# Nanobody edits at the interface with a HIT domain-containing protein

The target was a HIT domain-containing protein from a Xanthomonadales bacterium.

Target sequence: MTTITINPKLKADTFELGQLNGQTLLLMKNSLVPWFIVLPNTHETELFKLDKSERAKLDKNIDLLSGFLVNHFKTEKLNIATIGNIVSQMHVHIIGRCVDDPFWPGVVWGQAKKTEYKKEEVERMIQLLSHEFTNHFCKALL

Starting nanobody, numbered sequentially rather than by an antibody scheme: QVQLVESGGGLVQAEGSLRLSCLVSGDNFETLVLGWYRQAPGKQREFVARIASLGFTFYADSVRGRFTISKDNSKKTLYLQMGSLQPEDTAVYYCRLYSPNDYWGQGTQVTVSS

Co-folded model of the target and the binder:
């Protein structure tokens, strides 16, 4: 089993929510859009090198989070990307976009505008994920 | 069949406050994604606020910090608390239920006098 450490910049910019099908699930510290990051269990930095078993888990998690965003946030458009120019650790963004979000039609990266989650909101996110994905999601320990 | 009935509009002075209500008929109110839109004379309908599952809220930049969206599950009612109102907030306000076939209320007029 590959053990990974969350890159310091990702750790600073996110709340660690837990594990989804064994992959690390993070929430970006910007409540203007629902913005997840998934970290596969790998030391590879490029998707084409990702082992088939781990890639299958990642693909499943992208689908689960996409459905979650559509069902619970009425997301109109998903933005799914991996961009390793600053953080080379493999990480995949899954972002719920709407025509009414403050970044539309642009991208969310590189924007100064943000609002913070309240602690209660992060806890509600964890509870919703736990309920939705009972056998697939394990919330983060301390 | 879903029905959305807005109320609480009226005339208010600038810097005043007003609370809009939207009564939502139908099942499963707690899980609904609901919102408020507004349309000023001669303008297109614009987003004001949305409340998603478990109470996550989103606001247009023009109202963030002044308006609060909320709901009461027992009363099946969506609210918009509007504070620090300005003449530019004058519009017909519409309640929306987000769904494949989107449902809209008939609207309630808010007029902010200077």

All structures and effects on binding described here were predicted by computation, and none was measured.

## CDR1 and CDR2 along the target's surface

The first candidate placed leucine instead of Thr31 in the nanobody's CDR1, and the modelled interaction got stronger. Neither residue kept a steady contact with the target, so the contacts did not explain the gain. This candidate became the working design.

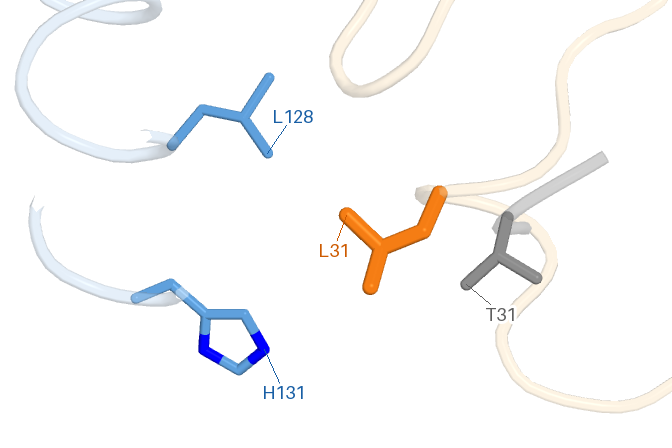
Leucine in place of Thr31, with the old side chain gray, the new one orange and target Leu128 and His131 blue. In every panel, a dashed line is a polar contact in that particular model; the description keeps to bonds found in a majority of the models.

Valine in place of Leu54 and leucine in place of Phe58, both in CDR2, were predicted to destabilize the complex greatly. Leu54 had rested against target Leu128 and made a backbone hydrogen bond to Arg124, while Phe58 had covered target Leu32, Pro34 and Phe73. The smaller side chains may have filled these sites poorly, but no reliable binding arrangement emerged to show which edit mattered. Both were dropped.

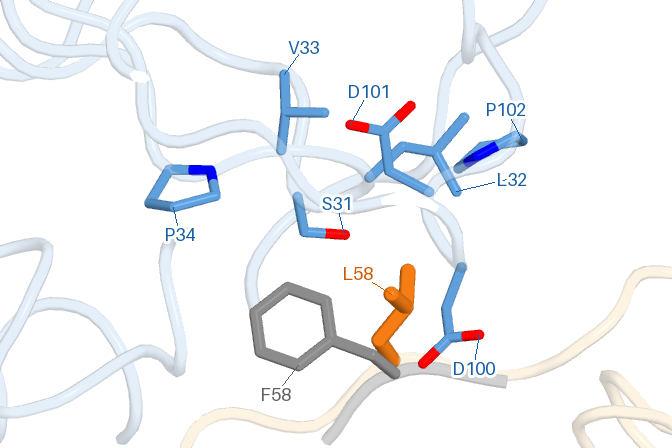
Leucine in place of Phe58, with target Leu32, Pro34 and Asp100.

With alanine in place of Val33 in CDR1 and isoleucine in place of Phe58, the nanobody was expected to be a much weaker binder. Its placement on the target became uncertain. Alanine offered less surface to target Lys74, against which the valine had lain, and isoleucine lacked the flat ring of phenylalanine. Either loss could have been responsible, and neither edit was kept.

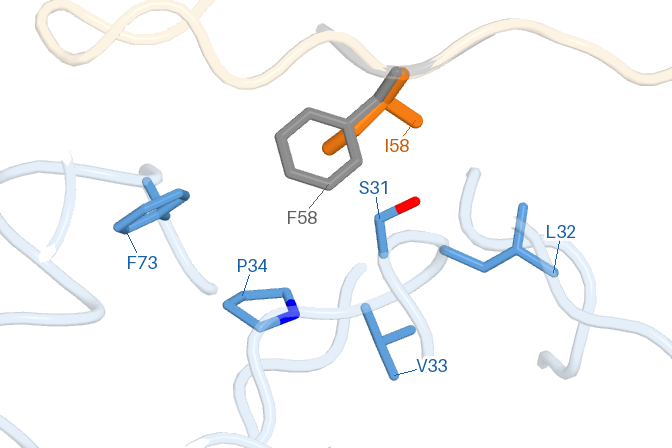
Isoleucine in place of Phe58, overlaid on the earlier design's pose, with target Leu32, Pro34 and Phe73.

Asparagine in place of Val33, combined with phenylalanine in place of Leu54, was computed to be highly unfavorable. Asn33 lost the contact with target Lys74 and only grazed His72. Phe54 still met target Leu128, but its backbone no longer bonded to Arg124. Elsewhere, nanobody Tyr37 gained a hydrogen bond to target Asp100, and nanobody Arg50 came against target Lys74. These additions apparently did not offset the losses, and the pair was discarded.

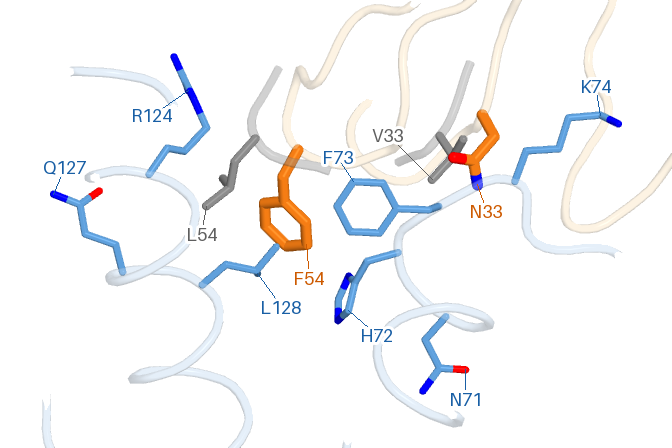
Phenylalanine in place of Leu54 and asparagine in place of Val33, with target His72, Lys74, Arg124 and Leu128.

The modelled interaction got far weaker with aspartate in place of Ala52 and glycine in place of Phe56 in CDR2. Phe56 had spanned target Phe73, Tyr117, Glu121, Arg124 and Met125, whereas glycine merely brushed Glu121. Asp52 remained against target Phe73, setting a charge beside a nonpolar ring. The nanobody shifted: its Leu54 gave up target Leu128 and the hydrogen bond to Arg124, and its Phe58 left target Leu32. Both the missing ring and the new charge plausibly contributed, and the working design was unchanged.

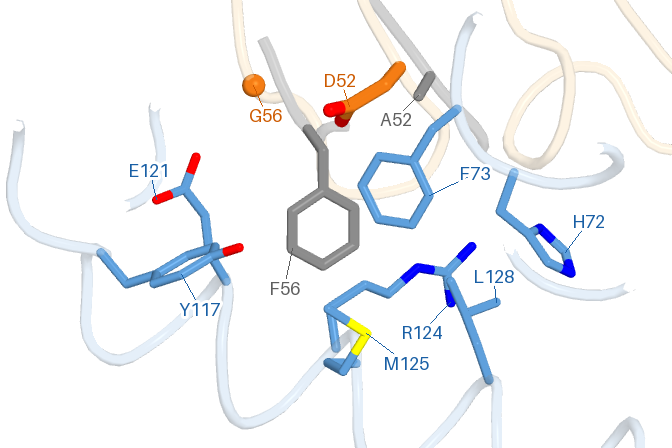
Glycine in place of Phe56 and aspartate in place of Ala52, with target Phe73, Tyr117, Glu121, Arg124 and Met125.

Tyrosine in place of Phe58 was expected to enhance affinity. It covered the same target residues, Leu32, Pro34 and Phe73, consistent with an aromatic ring suiting this nonpolar patch. The added hydroxyl made no identified hydrogen bond to the target, so the source of the gain was unclear. Tyr58 joined Leu31 in the working design.

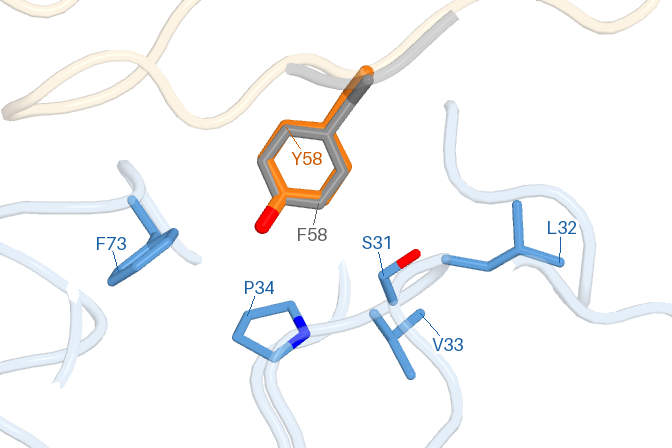
Tyrosine in place of Phe58, with target Leu32, Pro34 and Phe73.

## The region around target His72 and Leu128

A candidate with tyrosine in place of Val33 and glutamine in place of Ser53 in CDR2 was expected to be a far weaker binder. Ser53 had been hydrogen bonded to target His72 through both its backbone and its side chain, and had also touched Leu128. Both replacements were larger and may have crowded the surface near target His72 and Lys74. The model gave no dependable complex in which to check this, and both were set aside.

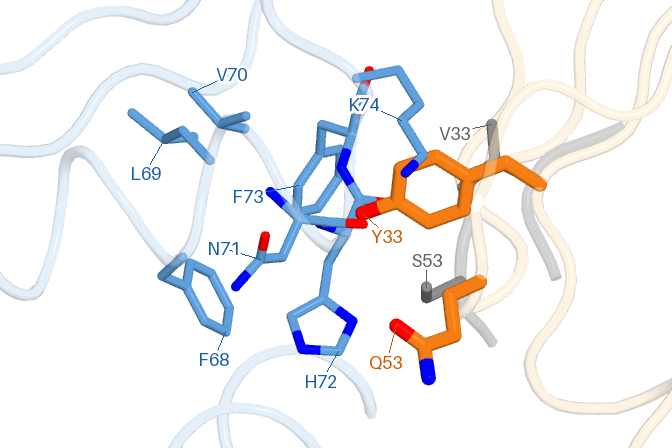
Glutamine in place of Ser53 and tyrosine in place of Val33, overlaid on the earlier design's pose, with target His72, Phe73 and Lys74.

On its own, valine in place of Ser53 was predicted to destabilize the complex severely. The nanobody could no longer be positioned with confidence. Valine removed the hydroxyl available to target His72 and put a branched side chain next to the nanobody's Leu54, a combination the loop may have accommodated poorly. The working design retained serine.

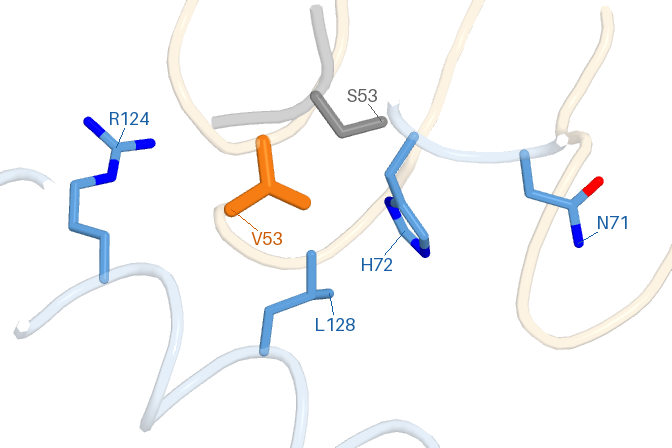
Valine in place of Ser53, with target His72, Arg124 and Leu128.

Lysine in place of Leu31 was expected to reduce affinity sharply. In the working design, the leucine made only glancing contact with target Leu128, and lysine found no steady partner. In CDR2, Ser53 also lost its contact with target Leu128, and Leu54 its contact with target Gln127. Position 31 may therefore have acted indirectly, by influencing how that loop sat. Leucine was kept.

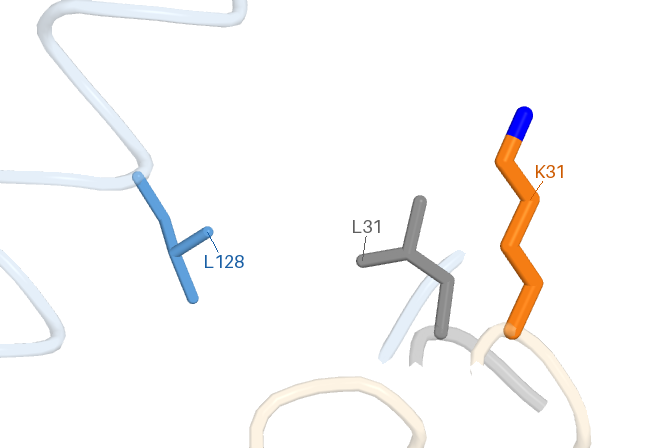
Lysine in place of Leu31, with target Leu128.

Glutamine in place of Val33 together with tyrosine in place of Ser53 was computed to be very unfavorable. No credible bound structure was obtained. A long polar side chain had replaced the compact one against target Lys74, and a bulky ring had replaced the serine against target His72. Crowding was a possible cause, though the two effects could not be separated, and neither edit was carried forward.

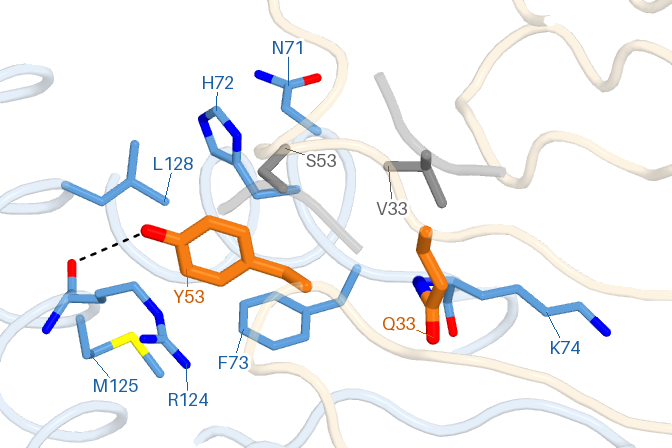
Tyrosine in place of Ser53 and glutamine in place of Val33, with target His72, Lys74 and Leu128.

Valine in place of Ser53, paired with glycine in place of Leu54, was predicted to stabilize the complex. Val53 lay against target His72 and preserved the backbone-to-backbone hydrogen bond, although serine's other bonds and its contact with Leu128 were gone. Gly54 kept the backbone bond to target Arg124 while giving up Gln127 and Leu128.

This candidate differed from the earlier Val53 candidate only at position 54, so the effect of valine depended on its neighbor. Glycine has no side chain and allows unusual backbone angles, which may have let the loop accept valine while holding both backbone bonds. Glycine was not tried alone. Both edits entered the working design.

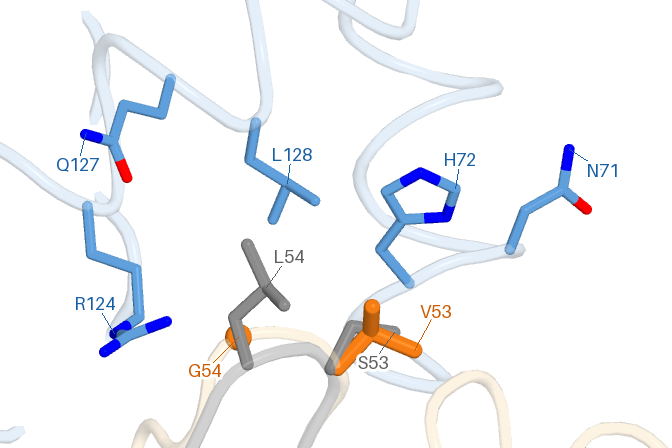
Valine in place of Ser53 and glycine in place of Leu54, with target His72, Arg124, Gln127 and Leu128.

With tyrosine in place of the nanobody's Leu32 in CDR1 and leucine in place of Gly54, the modelled interaction got much weaker. The position of the nanobody was again poorly defined. Its Leu32 had made no steady target contact, whereas Gly54 had bonded to target Arg124. The edit at 54 recreated the Val53 and Leu54 pairing that had already fared badly, which could account for the result, though tyrosine may have added to it. Neither was adopted.

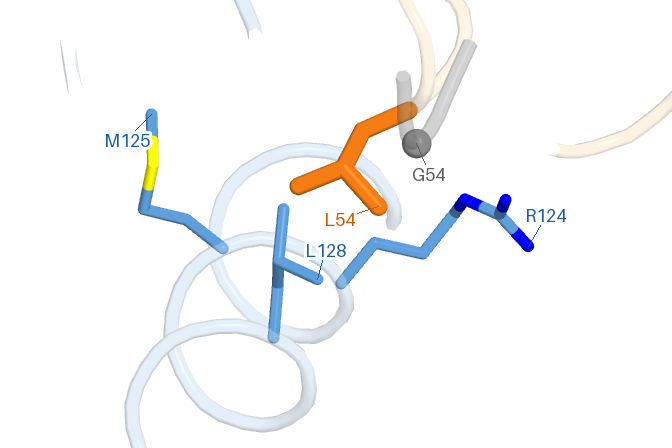
Leucine in place of Gly54, with target Arg124, Met125 and Leu128.

## Contacts with target Asp100, Lys74 and Phe73

Valine in place of Arg50 and asparagine in place of Phe56, both in CDR2, were expected to reduce affinity greatly. Arg50 had formed a salt bridge with target Asp100 and lain against Cys98. Valine could not supply that charge, and the small, polar asparagine was unlikely to match the ring's coverage of target Phe73 and its neighbors. No convincing complex was found, and the loss could not be assigned to either edit alone. Both original residues stayed.

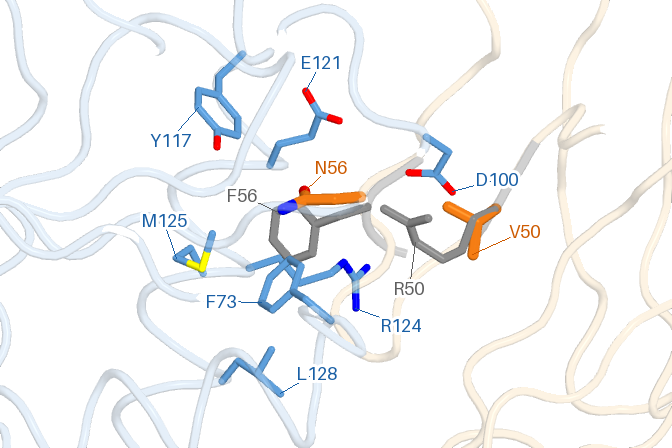
Asparagine in place of Phe56 and valine in place of Arg50, overlaid on the earlier design's pose, with target Phe73, Asp100, Tyr117 and Met125.

Glutamate in place of the nanobody's Val33 was computed to be strongly unfavorable. Although valine had sat against the positively charged target Lys74, glutamate formed no salt bridge there. The nanobody instead bound in a different orientation in the model, with Glu33 hydrogen bonded to target Ser88. This suggested that the site suited compact nonpolar contact better than an opposite charge, and valine was retained.

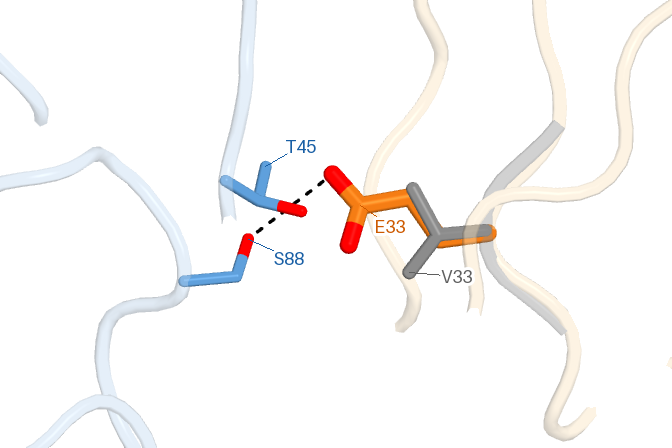
Glutamate in place of Val33, with the old nanobody overlaid on the new pose and target Thr45 and Ser88 drawn.

Threonine in place of Tyr58 was expected to give a much weaker binder. It left the binding arrangement unresolved. Threonine kept a hydroxyl but lacked the ring that had covered target Leu32, Pro34 and Phe73. In line with the leucine and isoleucine candidates, this single edit pointed to the ring as the important feature. Tyrosine remained in the working design.

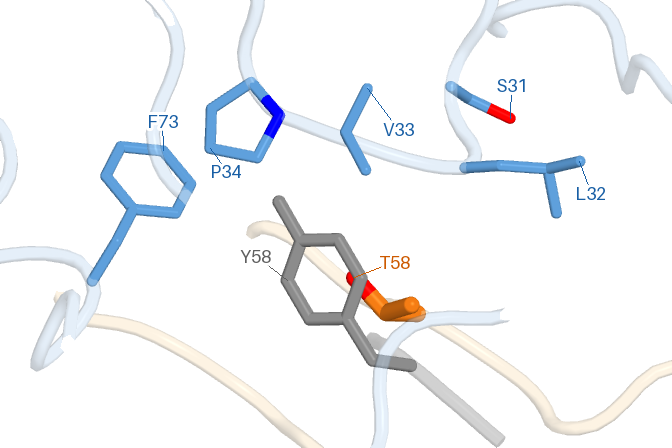
Threonine in place of Tyr58, with target Leu32, Pro34 and Phe73.

## The nanobody and its binding site

The best design carried Leu31, Val53, Gly54 and Tyr58. It was expected to be a much stronger binder than the starting nanobody, and its interface was predicted with confidence.

Final sequence: QVQLVESGGGLVQAEGSLRLSCLVSGDNFELLVLGWYRQAPGKQREFVARIAVGGFTYYADSVRGRFTISKDNSKKTLYLQMGSLQPEDTAVYYCRLYSPNDYWGQGTQVTVSS

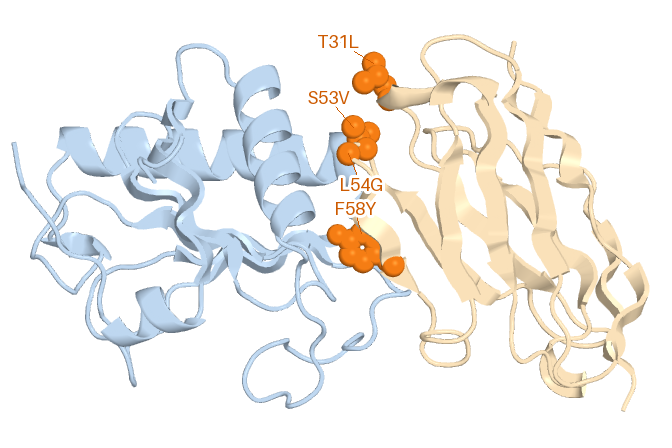
The whole final complex, with the target pale blue, the nanobody pale orange and the side chains that differ from the start as orange spheres.

For this target, the predictions favored two aromatic rings in CDR2, flanking target Phe73. Phenylalanine at nanobody position 56 reached toward the target's Glu121 to Met125 stretch, and a ring at 58, preferably tyrosine, covered target Leu32 and Pro34. Nearby, the favored loop had a small Ala52 against target Phe73, with backbone hydrogen bonds from position 53 to His72 and from 54 to Arg124. Valine at 53 was favored only with glycine at 54.

Around this core, the preferred models kept a compact Val33 against target Lys74, a positive Arg50 paired with target Asp100, and leucine at 31. Nanobody Phe47 and Tyr98 touched target Asp100 and Lys74 respectively, and nanobody Asp61 formed a salt bridge with target Lys113, which also lay near the like-charged nanobody Arg64. None of those four nanobody positions was edited.

The predictions argued most directly against threonine at 58, glutamate at 33, lysine at 31, and Val53 beside Leu54. They also disfavored removing the ring at 56 or the charge at 50, and placing aspartate at 52 or large side chains at 53, although that evidence came only from paired edits.